Side-chain replacements in a nanobody against isopentenyl-diphosphate Delta-isomerase

The target, an isomerase from Alphaproteobacteria, has the sequence: MITRAEGLDDTPIRRKGRHPPDEQNLILVDANDRAVGSAGKLIVHQRNMRHRAISVLIFDSAGRMLLQRRSAAKYHSGGLWTNACCSHPRPGESPAHAAERRLGEEMGFVVPLSFVCRFQYGAPVGNGLWENEIVHVFSGLYDGEIVPDADGADDFRWQALASIRDDIATRADHYTAWFRLYEKASWFEKQRQAAVP

The starting nanobody has the sequence: QVQLQESGGGLVQPGGSLRLSCAASGSPISDYIMGWYRQAPGKQREQVATINRRGKAYYADSVKGRFTISRDNAKNTVYLQMNSLKPEDTAVYYCNARGITYYGKLISSWGQGTQVTVSS

This is the structural model for those sequences.
């Protein structure tokens, strides 16, 4: 059986190793999540500038969470495990749309996403860089095929939430700074409990 | 946009091997995640193997250790080496190319399929 392609889109297929022009600029925000400007991705992390981000938590019906391992080529936190998708909205893009777009780009599927919270954090992330983010966190349920292709990831896995917690307790340095913060947040526990029928 | 043509299917005895090829035209496969899927009569199509643009391969549990996907971007061709074939591998095998536009839209293209039959 041959599945028909999606509707016509004359936009070119994104070439390997190229990024859309607006993925290099991050939305700078004040403490109330109001946009106040933009700046390049590297300088934002070098100067600890507060910016808007998204994170996506994906669970299967067995209560496992989808994790990705960041590529060694990332500016920071290379080789570390984190939730399914972490990225930034493009200028003018809503966090909800960015979450759906990046999930599709990185993992090859789209599911309904529910907003969980805005999560503000700051942390050193190695190599002289910092994260200072207001993160819009989303969650979704998916039991289907994963088609990983994140330029910034080199592996993925499904892992039970109890196993993740145990692993962080013994091997915290295998996980990103922000994922370790997520794991301790009260909203993370709610998502963990909801994923177990 | 990209057009795909599978070949290499056929009848083989259990324990045998086949190599499937998927020749692409119209676009370079280097821009696509490539994959092999299969559909047996009365069953839904299932993923067999995918290989992303960086060359990382992923396999269904039922074929791990027996099947190997590879891509040759210079020949614009993707392959599936199938070893230790079992009757349950009998299916039509389809090549897939999945691309992502600059605006994040997922585009899939499929081949016509090639029959693999594993029977004694």
């Amino acid at each position: 059986m041959i599945t028909r392609a999606e509707g016509l889109d004359d936009t070119p297929i994104r070439r390997k190793g190229r990024h859309p022009p607006d993925e290099q600029n991050l939305i700078l925000v004040d403490a109330n999540d109001r946009a106040v400007g933009s700046a390049g991705k590297l300088i934002v992390h070098q100067r600890n500038m507060r910016h808007r981000a998204i994170s996506v938590l994906i669970f299967d019906s067995a209560g496992r969470m989808l994790l990705q391992r960041r590529s060694a080529a990332k500016y920071h936190s290379g080789g570390l495990w984190t939730n399914a998708c972490c990225s930034h909205p493009r200028p003018g893009e809503s966090p909800a749309h960015a979450a759906e777009r990046r999930l599709g780009e990185e993992m090859g599927f789209v599911v309904p996403l529910s907003f969980v919270c805005r999560f503000q954090y700051g942390a050193p992330v190695g190599n002289g860089l910092w994260e200072n983010e207001i993160v819009h966190v989303f969650s979704g349920l998916y039991d289907g095929e994963i088609v990983p292709d994140a330029d910034g990831a080199d592996d993925f896995r499904w892992q039970a939430l109890a196993s993740i917690r145990d692993d962080i307790a013994t091997r915290a340095d295998h996980y990103t700074a922000w994922f370790r913060l997520y794991e301790k947040a009260s909203w993370f526990e709610k998502q963990r409990q909801a994923a177990v029928p | 946009q990209v057009q795909l043509q599978e070949s290499g299917g056929g009848l083989v005895q259990p324990g045998g091997s086949l190599r499937l090829s998927c020749a692409a035209s119209g676009s370079p496969i280097s821009d696509y995640i490539m994959g092999w899927y299969r559909q047996a009569p009365g069953k839904q199509r299932e993923q067999v193997a995918t290989i992303n643009r960086r060359g990382k391969a992923y396999y269904a549990d039922s074929v791990k250790g027996r099947f190997t996907i590879s891509r040759d971007n210079a020949k614009n061709t993707v392959y599936l080496q199938m070893n230790s074939l079992k009757p349950e591998d009998t299916a039509v095998y389809y090549c897939n190319a999945r691309g992502i536009t600059y605006y994040g839209k997922l585009i899939s293209s499929w081949g016509q399929g090639t029959q693999v039959t594993v029977s004694s």

The site is mostly loop. Target residues 8 to 16 run from an acidic pair through Pro12 and Ile13 to the basic Arg14, Arg15 and Lys16, and face the binder's CDR1 and CDR3. Target residues 145 to 156, acidic apart from a few side chains such as Val147, Pro148 and Phe156, meet CDR2 and the framework. CDR3 also reaches the target around Gly104 and Gly108. Nanobody numbering is sequential.

All structures and binding effects here are computed estimates that only experiments could confirm. Each step makes replacements in the binder and is compared with the parent sequence, the best design up to that point.

Step 1 is S30T + I33V + N52L. Ser30 grazes target Lys16, Ile33 packs against target Val147 and Asp149, and Asn52 lies on Asp149 while hydrogen bonding to the Pro148 backbone. The result is a predicted loss, with no reliable pose. Leucine cannot make that hydrogen bond and valine has less reach, so either could contribute.

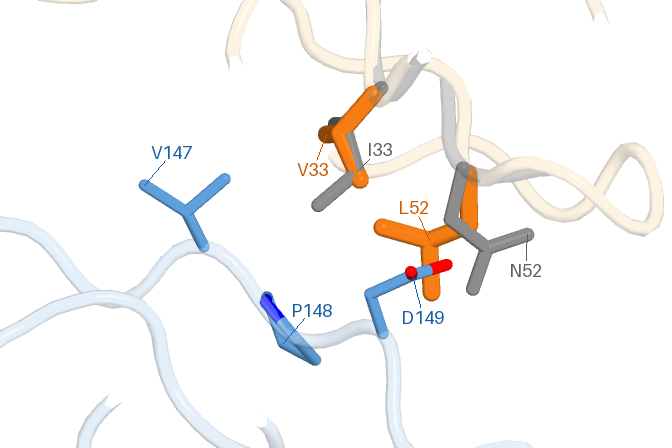
N52L and I33V overlaid on the parent pose near Val147, Pro148 and Asp149, with old side chains gray, new ones orange and target residues blue. In every panel, a dashed line is a polar contact in that particular model; the text counts only contacts that most of the models share.

Step 2, D31N + K56T, changes an aspartate resting on target Arg15 and a lysine at the fringe of target Asp154 and Asp155. It scores below the parent sequence, and its placement is uncertain. Both replacements remove a charge opposite to that of the nearby target residues, which may weaken long-range attraction.

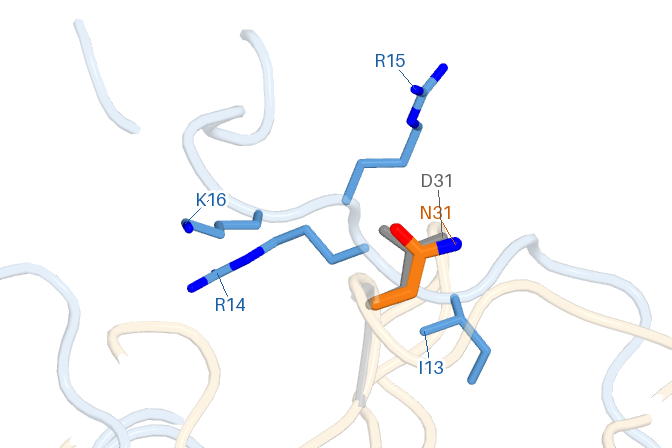
D31N overlaid on the parent pose beside target residues Ile13 to Lys16.

Step 3 is Y102V. The CDR3 tyrosine touches target Thr11, Arg14 and Pro20, and its backbone hydrogen bonds to target Arg90. Predicted affinity is higher, and Y102V is carried forward. The pose shifts, with Val102 packing on target Pro12 and forming a backbone-to-backbone hydrogen bond with it. Binder Asp31 moves from target Arg15 to Ile13, and binder Arg98 gains a bond to target Tyr142. A small, beta-branched residue favors an extended backbone, which plausibly helps CDR3 lie along the target loop.

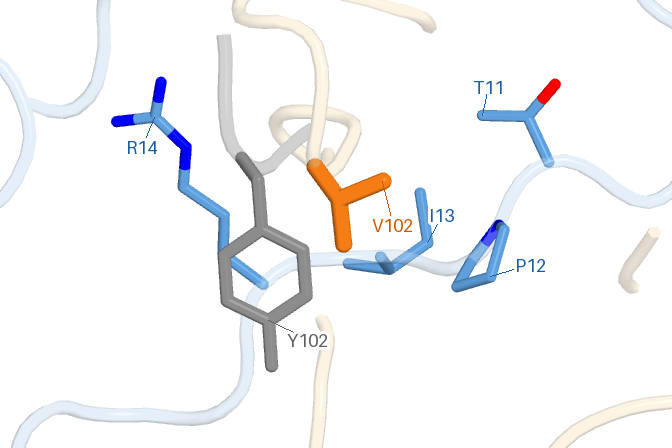
Y102V near target residues Thr11 to Arg14, with the old binder overlaid on the new pose.

Step 4 is R53K + Y58F + I100F. Arg53 forms a salt bridge with target Asp149 and a hydrogen bond to the Arg14 backbone, and Tyr58 rests on target Pro148. Ile100 pairs backbones with target Arg14 and packs against target Gly104, Phe109 and Val110. The predicted loss is large, and no pose is dependable. Lysine keeps the charge but has fewer hydrogen-bond donors, and a phenyl ring may not fit the space around position 100.

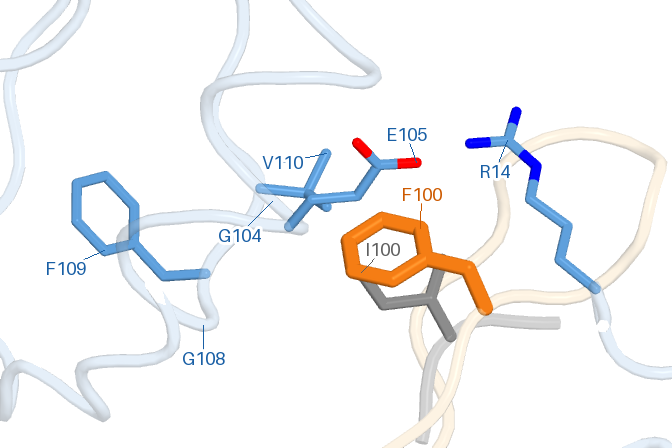
I100F among target Arg14, Gly104, Gly108, Phe109 and Val110.

In step 5, I33T + R53Y + Y58D alters the residues on target Val147, Asp149 and Pro148, respectively. It scores far below the parent sequence and finds no clear binding position. Losing the salt bridge while bringing an aspartate toward an acidic stretch probably works against the target's charge.

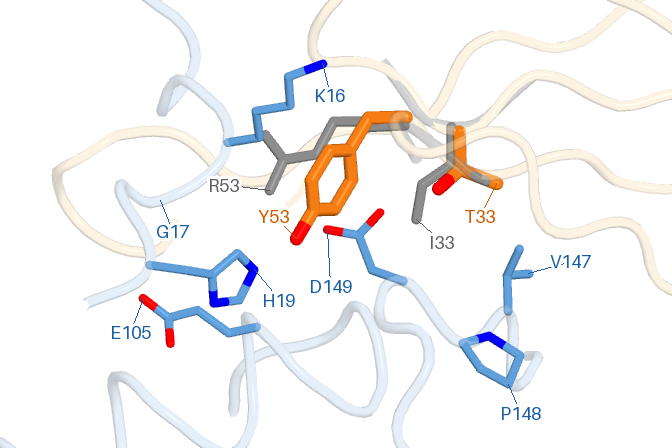
R53Y and I33T overlaid on the parent pose near target Lys16, Val147 and Asp149.

Step 6 is R54H + K56F. Arg54 hydrogen bonds to the target Gly17 backbone and touches His19 and Asp151, while Lys56 now bonds to the target Ala153 backbone. The pair is predicted to destabilize the complex strongly, leaving the pose unresolved. Two positive charges near target aspartates go at once, and the step cannot separate their effects.

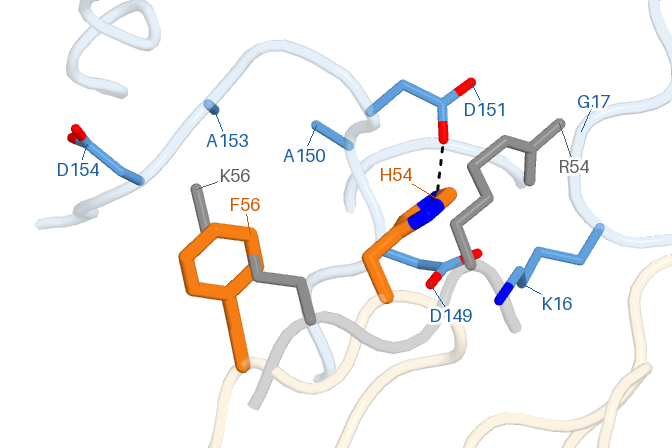
R54H and K56F near target Lys16, Gly17, Asp151, Ala153 and Asp154.

Step 7, N52R + K56R + T101W, replaces residues bonded to the backbones of target Asp149 and Ala153, plus a threonine lying on target Thr11. Predicted affinity is much lower, with no trustworthy pose. All three side chains grow, so crowding may outweigh any benefit of added positive charge.

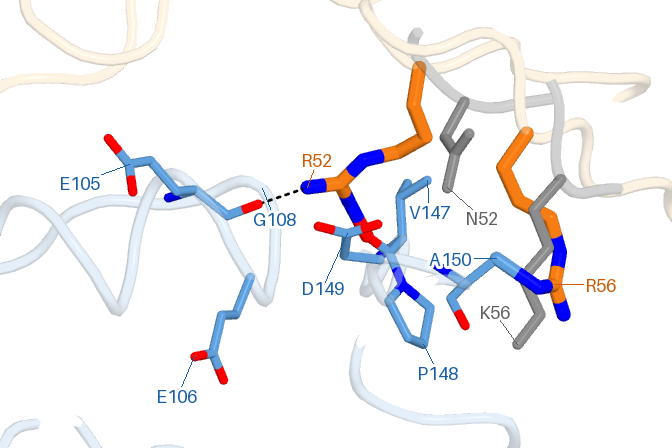
N52R and K56R with target Glu105, Val147, Pro148 and Asp149.

Step 8 is R53D + K105R + L106V. Arg53 pairs with target Asp149, Lys105 brushes target Val110, and Leu106 packs against target Phe109 and Tyr142. A large predicted loss follows, and the binder cannot be placed with confidence. The charge reversal is the natural suspect, since it would turn a salt bridge into a repulsion.

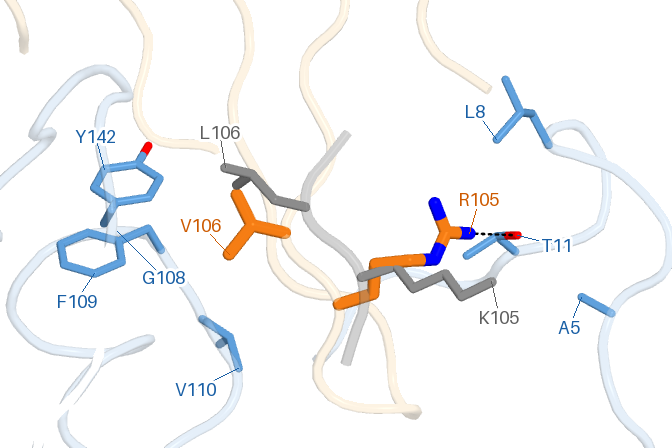
L106V and K105R near target Phe109, Val110 and Tyr142.

Step 9 is T50D + R53L + Y103Q. Thr50 sits on target Val147, Arg53 on Asp149 and Lys16, and Tyr103 on Thr11. The variant scores far below the parent sequence, without a settled pose. Leucine cannot reproduce the arginine's polar bonds, and an aspartate against a valine would likely be costly to strip of water.

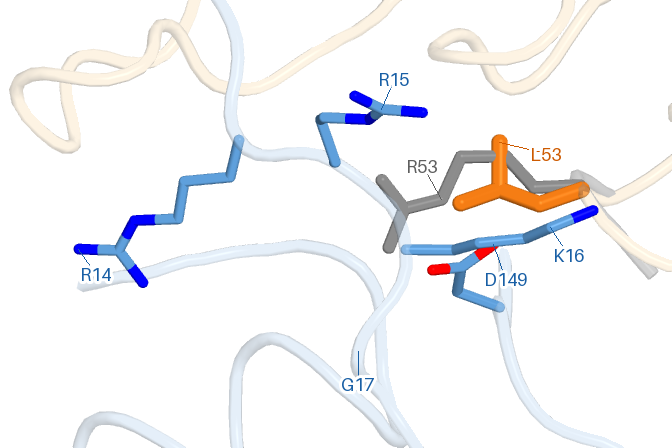
R53L overlaid on the parent pose near target Arg14, Lys16 and Asp149.

In step 10, D31R + G99L + K105E, Asp31 touches target Ile13, Gly99 only just reaches it, and Lys105 skims target Val110. Predicted affinity is far lower and the docking is uncertain. Arg31 would face the target's basic run, and leucine may be too large for a glycine's place.

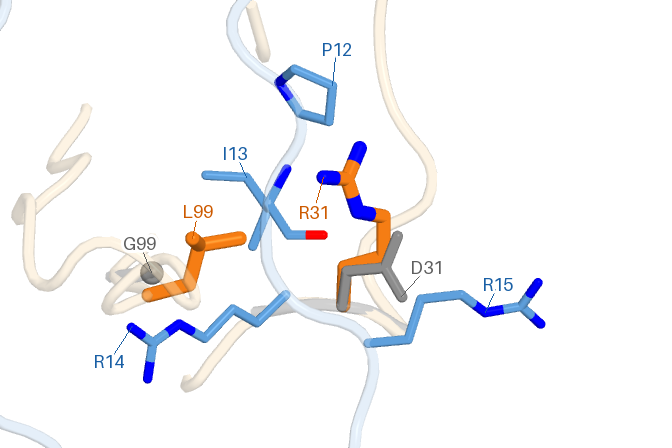
D31R and G99L overlaid on the parent pose beside target residues Pro12 to Arg15.

Step 11 is R54K + I100L + Y103R. Arg54 contacts target Gly17, His19 and Asp151, Ile100 lies between target Arg14 and Phe109, and Tyr103 covers target Thr11. These replacements are predicted to destabilize the complex greatly. With no credible pose the cause is unclear, although leucine's different branching could disturb the fit at position 100.

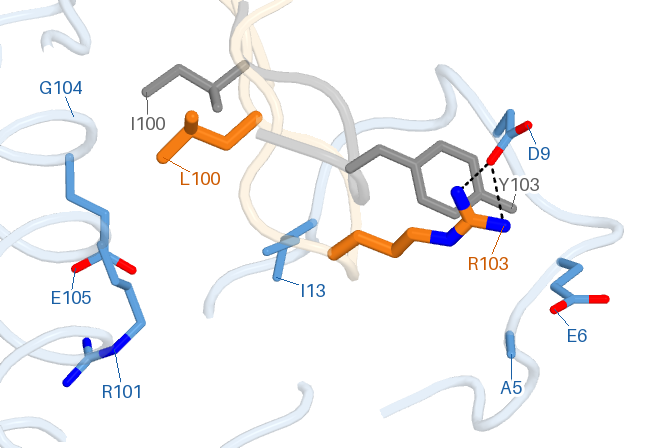
I100L and Y103R with target Asp9, Ile13, Gly104 and Glu105.

Step 12 is R54H + L106I. Arg54 reaches toward target Gly17, His19 and Asp151, and Leu106 rests on target Phe109 and Tyr142. The predicted gain is large, and both replacements join Y102V in the parent sequence. His54 packs against target Lys16, Ala150 and Asp151 and hydrogen bonds to the Asp149 backbone, while Ile106 keeps only Phe109. Binder Asn52 trades its bond to the target Asp149 backbone for bonds to those of Pro148 and Ala150. The compact ring seems to seat CDR2 more closely, though the credit cannot be divided. R54H also appears in step 6, which casts suspicion on K56F there, unless histidine needs Ile106 to help.

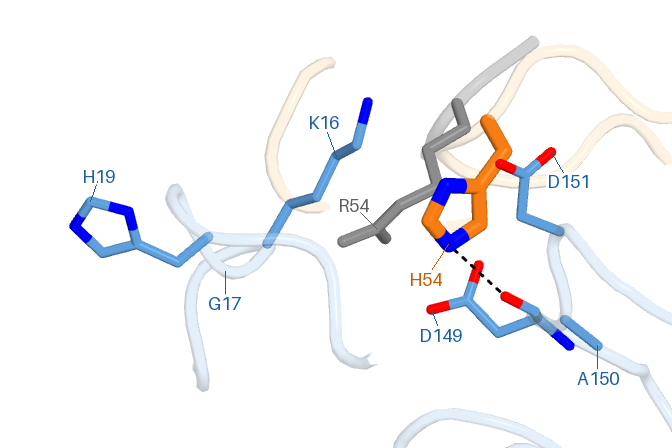
R54H near target Lys16, Asp149, Ala150 and Asp151.

Step 13 is T101V + K105A + I107L. Thr101 touches target Thr11 and bonds through its backbone to Arg14, Lys105 is marginally near target Asp9, and Ile107 packs on target Ile13. The variant scores far below the parent sequence. In a shifted pose, Val101 pairs with the backbones of target Gly108 and Val110, while Ala105 and Leu107 make no lasting contact. Binder Tyr32 leaves target Ile13, and binder Arg53 leaves target Arg14 and Lys16. The new bonds apparently do not repay the lost grip on that loop.

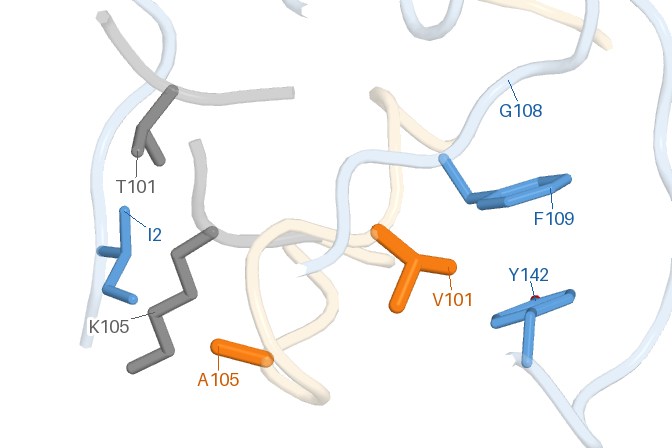
T101V and K105A near target Gly108, Phe109 and Tyr142, with the old binder overlaid on the new pose.

Step 14 makes the single replacement I107T, at a residue packed against target Ile13. Predicted affinity is much lower. Threonine keeps the beta branch but hardly reaches Ile13. Together with leucine's lost contact in step 13, this suggests that both the nonpolar bulk and the shape of isoleucine matter.

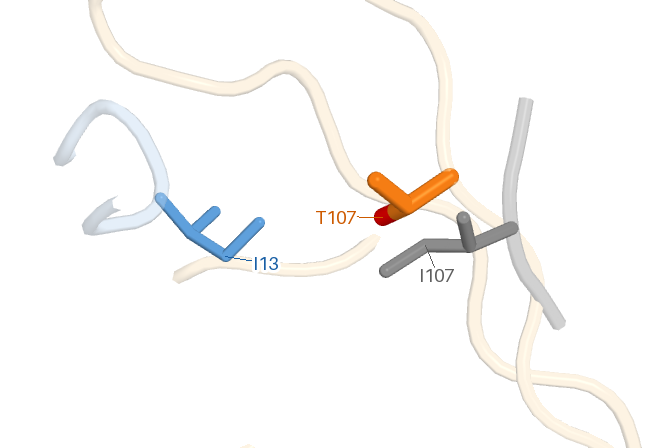
I107T beside target Ile13.

Step 15 is H54K + I100Y + G104D. His54 sits between target Lys16 and Asp151, Ile100 packs on target Arg14, Gly108 and Phe109, and the binder's Gly104 lightly contacts target Arg14 and Val110. The outcome is a large predicted loss with no well-defined pose. An aromatic ring may again overfill position 100, and replacing glycine may restrict the CDR3 turn.

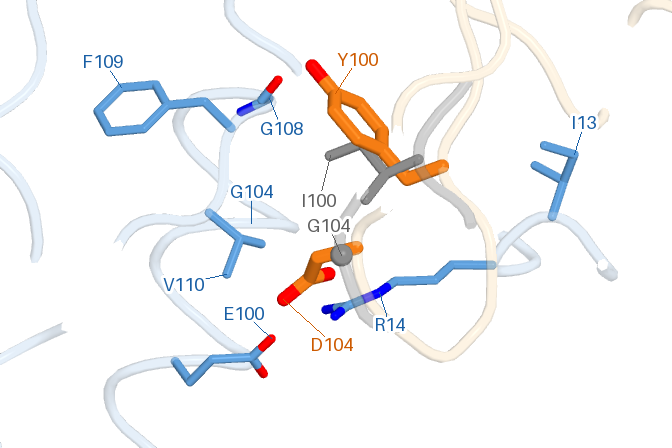
I100Y and G104D overlaid on the parent pose near target Arg14, Gly108, Phe109 and Val110.

Step 16 is Y58W. The tyrosine now packs against target Pro148 and Phe156 and hydrogen bonds to the Ala153 backbone. The replacement is predicted to destabilize the complex markedly. Tryptophan retains both packing partners but loses the hydrogen bond, which points to the value of the tyrosine hydroxyl, although the larger ring may also fit less well.

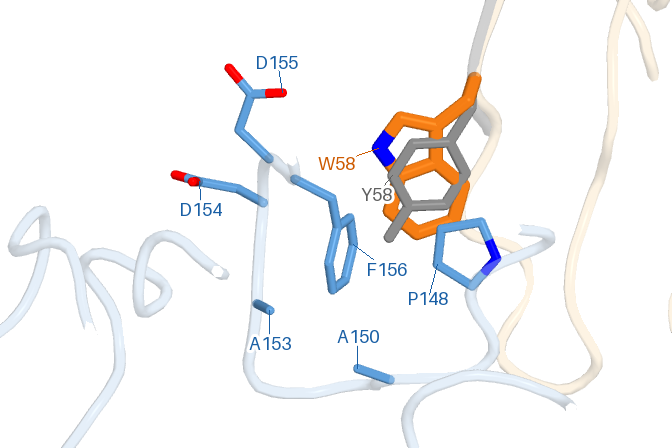
Y58W near target Pro148, Ala153 and Phe156.

Step 17, R53W + H54D + Y103S, changes two residues that contact target Lys16 and Asp149 and one that covers target Thr11. It scores far below the parent sequence and yields no convincing pose. The salt bridge cannot survive, and Asp54 would probably be repelled by target Asp149 and Asp151.

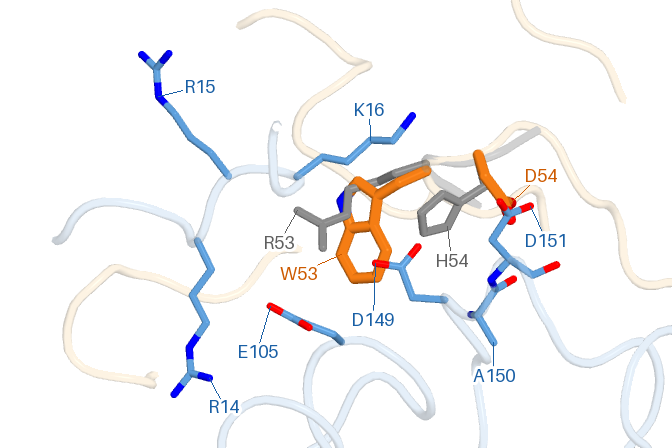
R53W and H54D overlaid on the parent pose near target Lys16, Asp149 and Asp151.

Step 18 is G99A + T101S + Y103D. Gly99 is barely in reach of target Ile13, Thr101 and Tyr103 both lie on target Thr11, and the Thr101 backbone bonds to target Arg14. This is a predicted gain, and all three are kept. Ala99 packs on Ile13, Ser101 retains the backbone bond, and Asp103 largely lets go of Thr11. Binder Asp31 gains a salt bridge with target Arg15, while binder Ile106 leaves target Phe109. A methyl group may fill a gap too small for the leucine of step 10, but no replacement is tested alone.

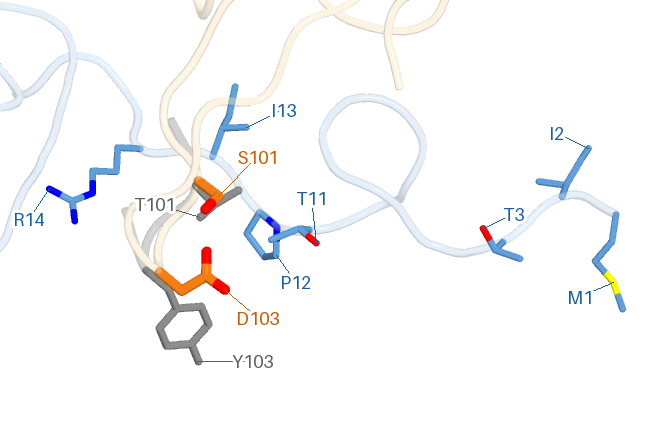
T101S and Y103D near target residues Thr11 to Arg14.

The best design overall carries R54H + G99A + T101S + Y102V + Y103D + L106I. Its predicted affinity is much higher than that of the starting nanobody, and its interface is modelled with confidence.

Its sequence is: QVQLQESGGGLVQPGGSLRLSCAASGSPISDYIMGWYRQAPGKQREQVATINRHGKAYYADSVKGRFTISRDNAKNTVYLQMNSLKPEDTAVYYCNARAISVDGKIISSWGQGTQVTVSS

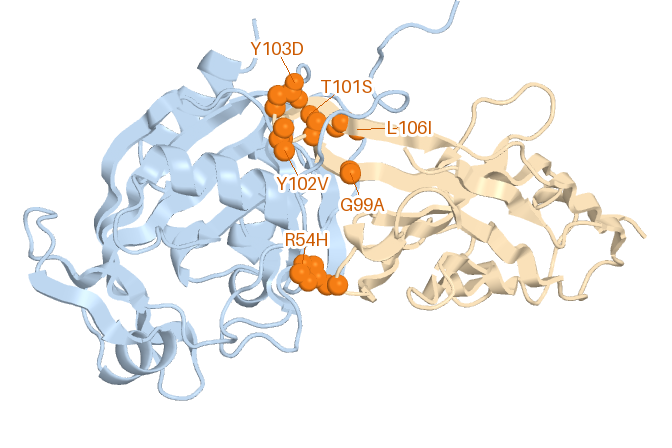
The final complex, with the target pale blue, the binder pale orange and side chains that differ from the start as orange spheres.

The predictions favor a binder that holds two target stretches at once. Along target Pro12 to Arg15, they favor CDR3 backbone hydrogen bonds from Ile100, Ser101 and Val102, with Tyr32 and Ala99 covering target Ile13 and Asp31 pairing with target Arg15. A compact valine does better than tyrosine at binder position 102. Isoleucine is preferred to threonine at 107, even though that residue is not among the final model's contacts.

Along target Glu145 to Phe156, they favor positive charges and hydrogen-bond donors. Binder Arg53, Lys56 and Arg98 pair with target Asp149, Asp154 and Glu145, respectively. Binder Asn52, His54 and Tyr58 bond to the target backbone, while Ile33 and Thr50 cover target Val147 and the Tyr58 ring rests on target Pro148 and Phe156.

The clearest replacements to avoid are I107T and Y58W, each a large predicted loss on its own. The predictions also disfavor replacing Arg53 or Ile100, adding acids to CDR2, and putting bulky residues at 99 or 101, but that evidence comes only from combined replacements and is less certain.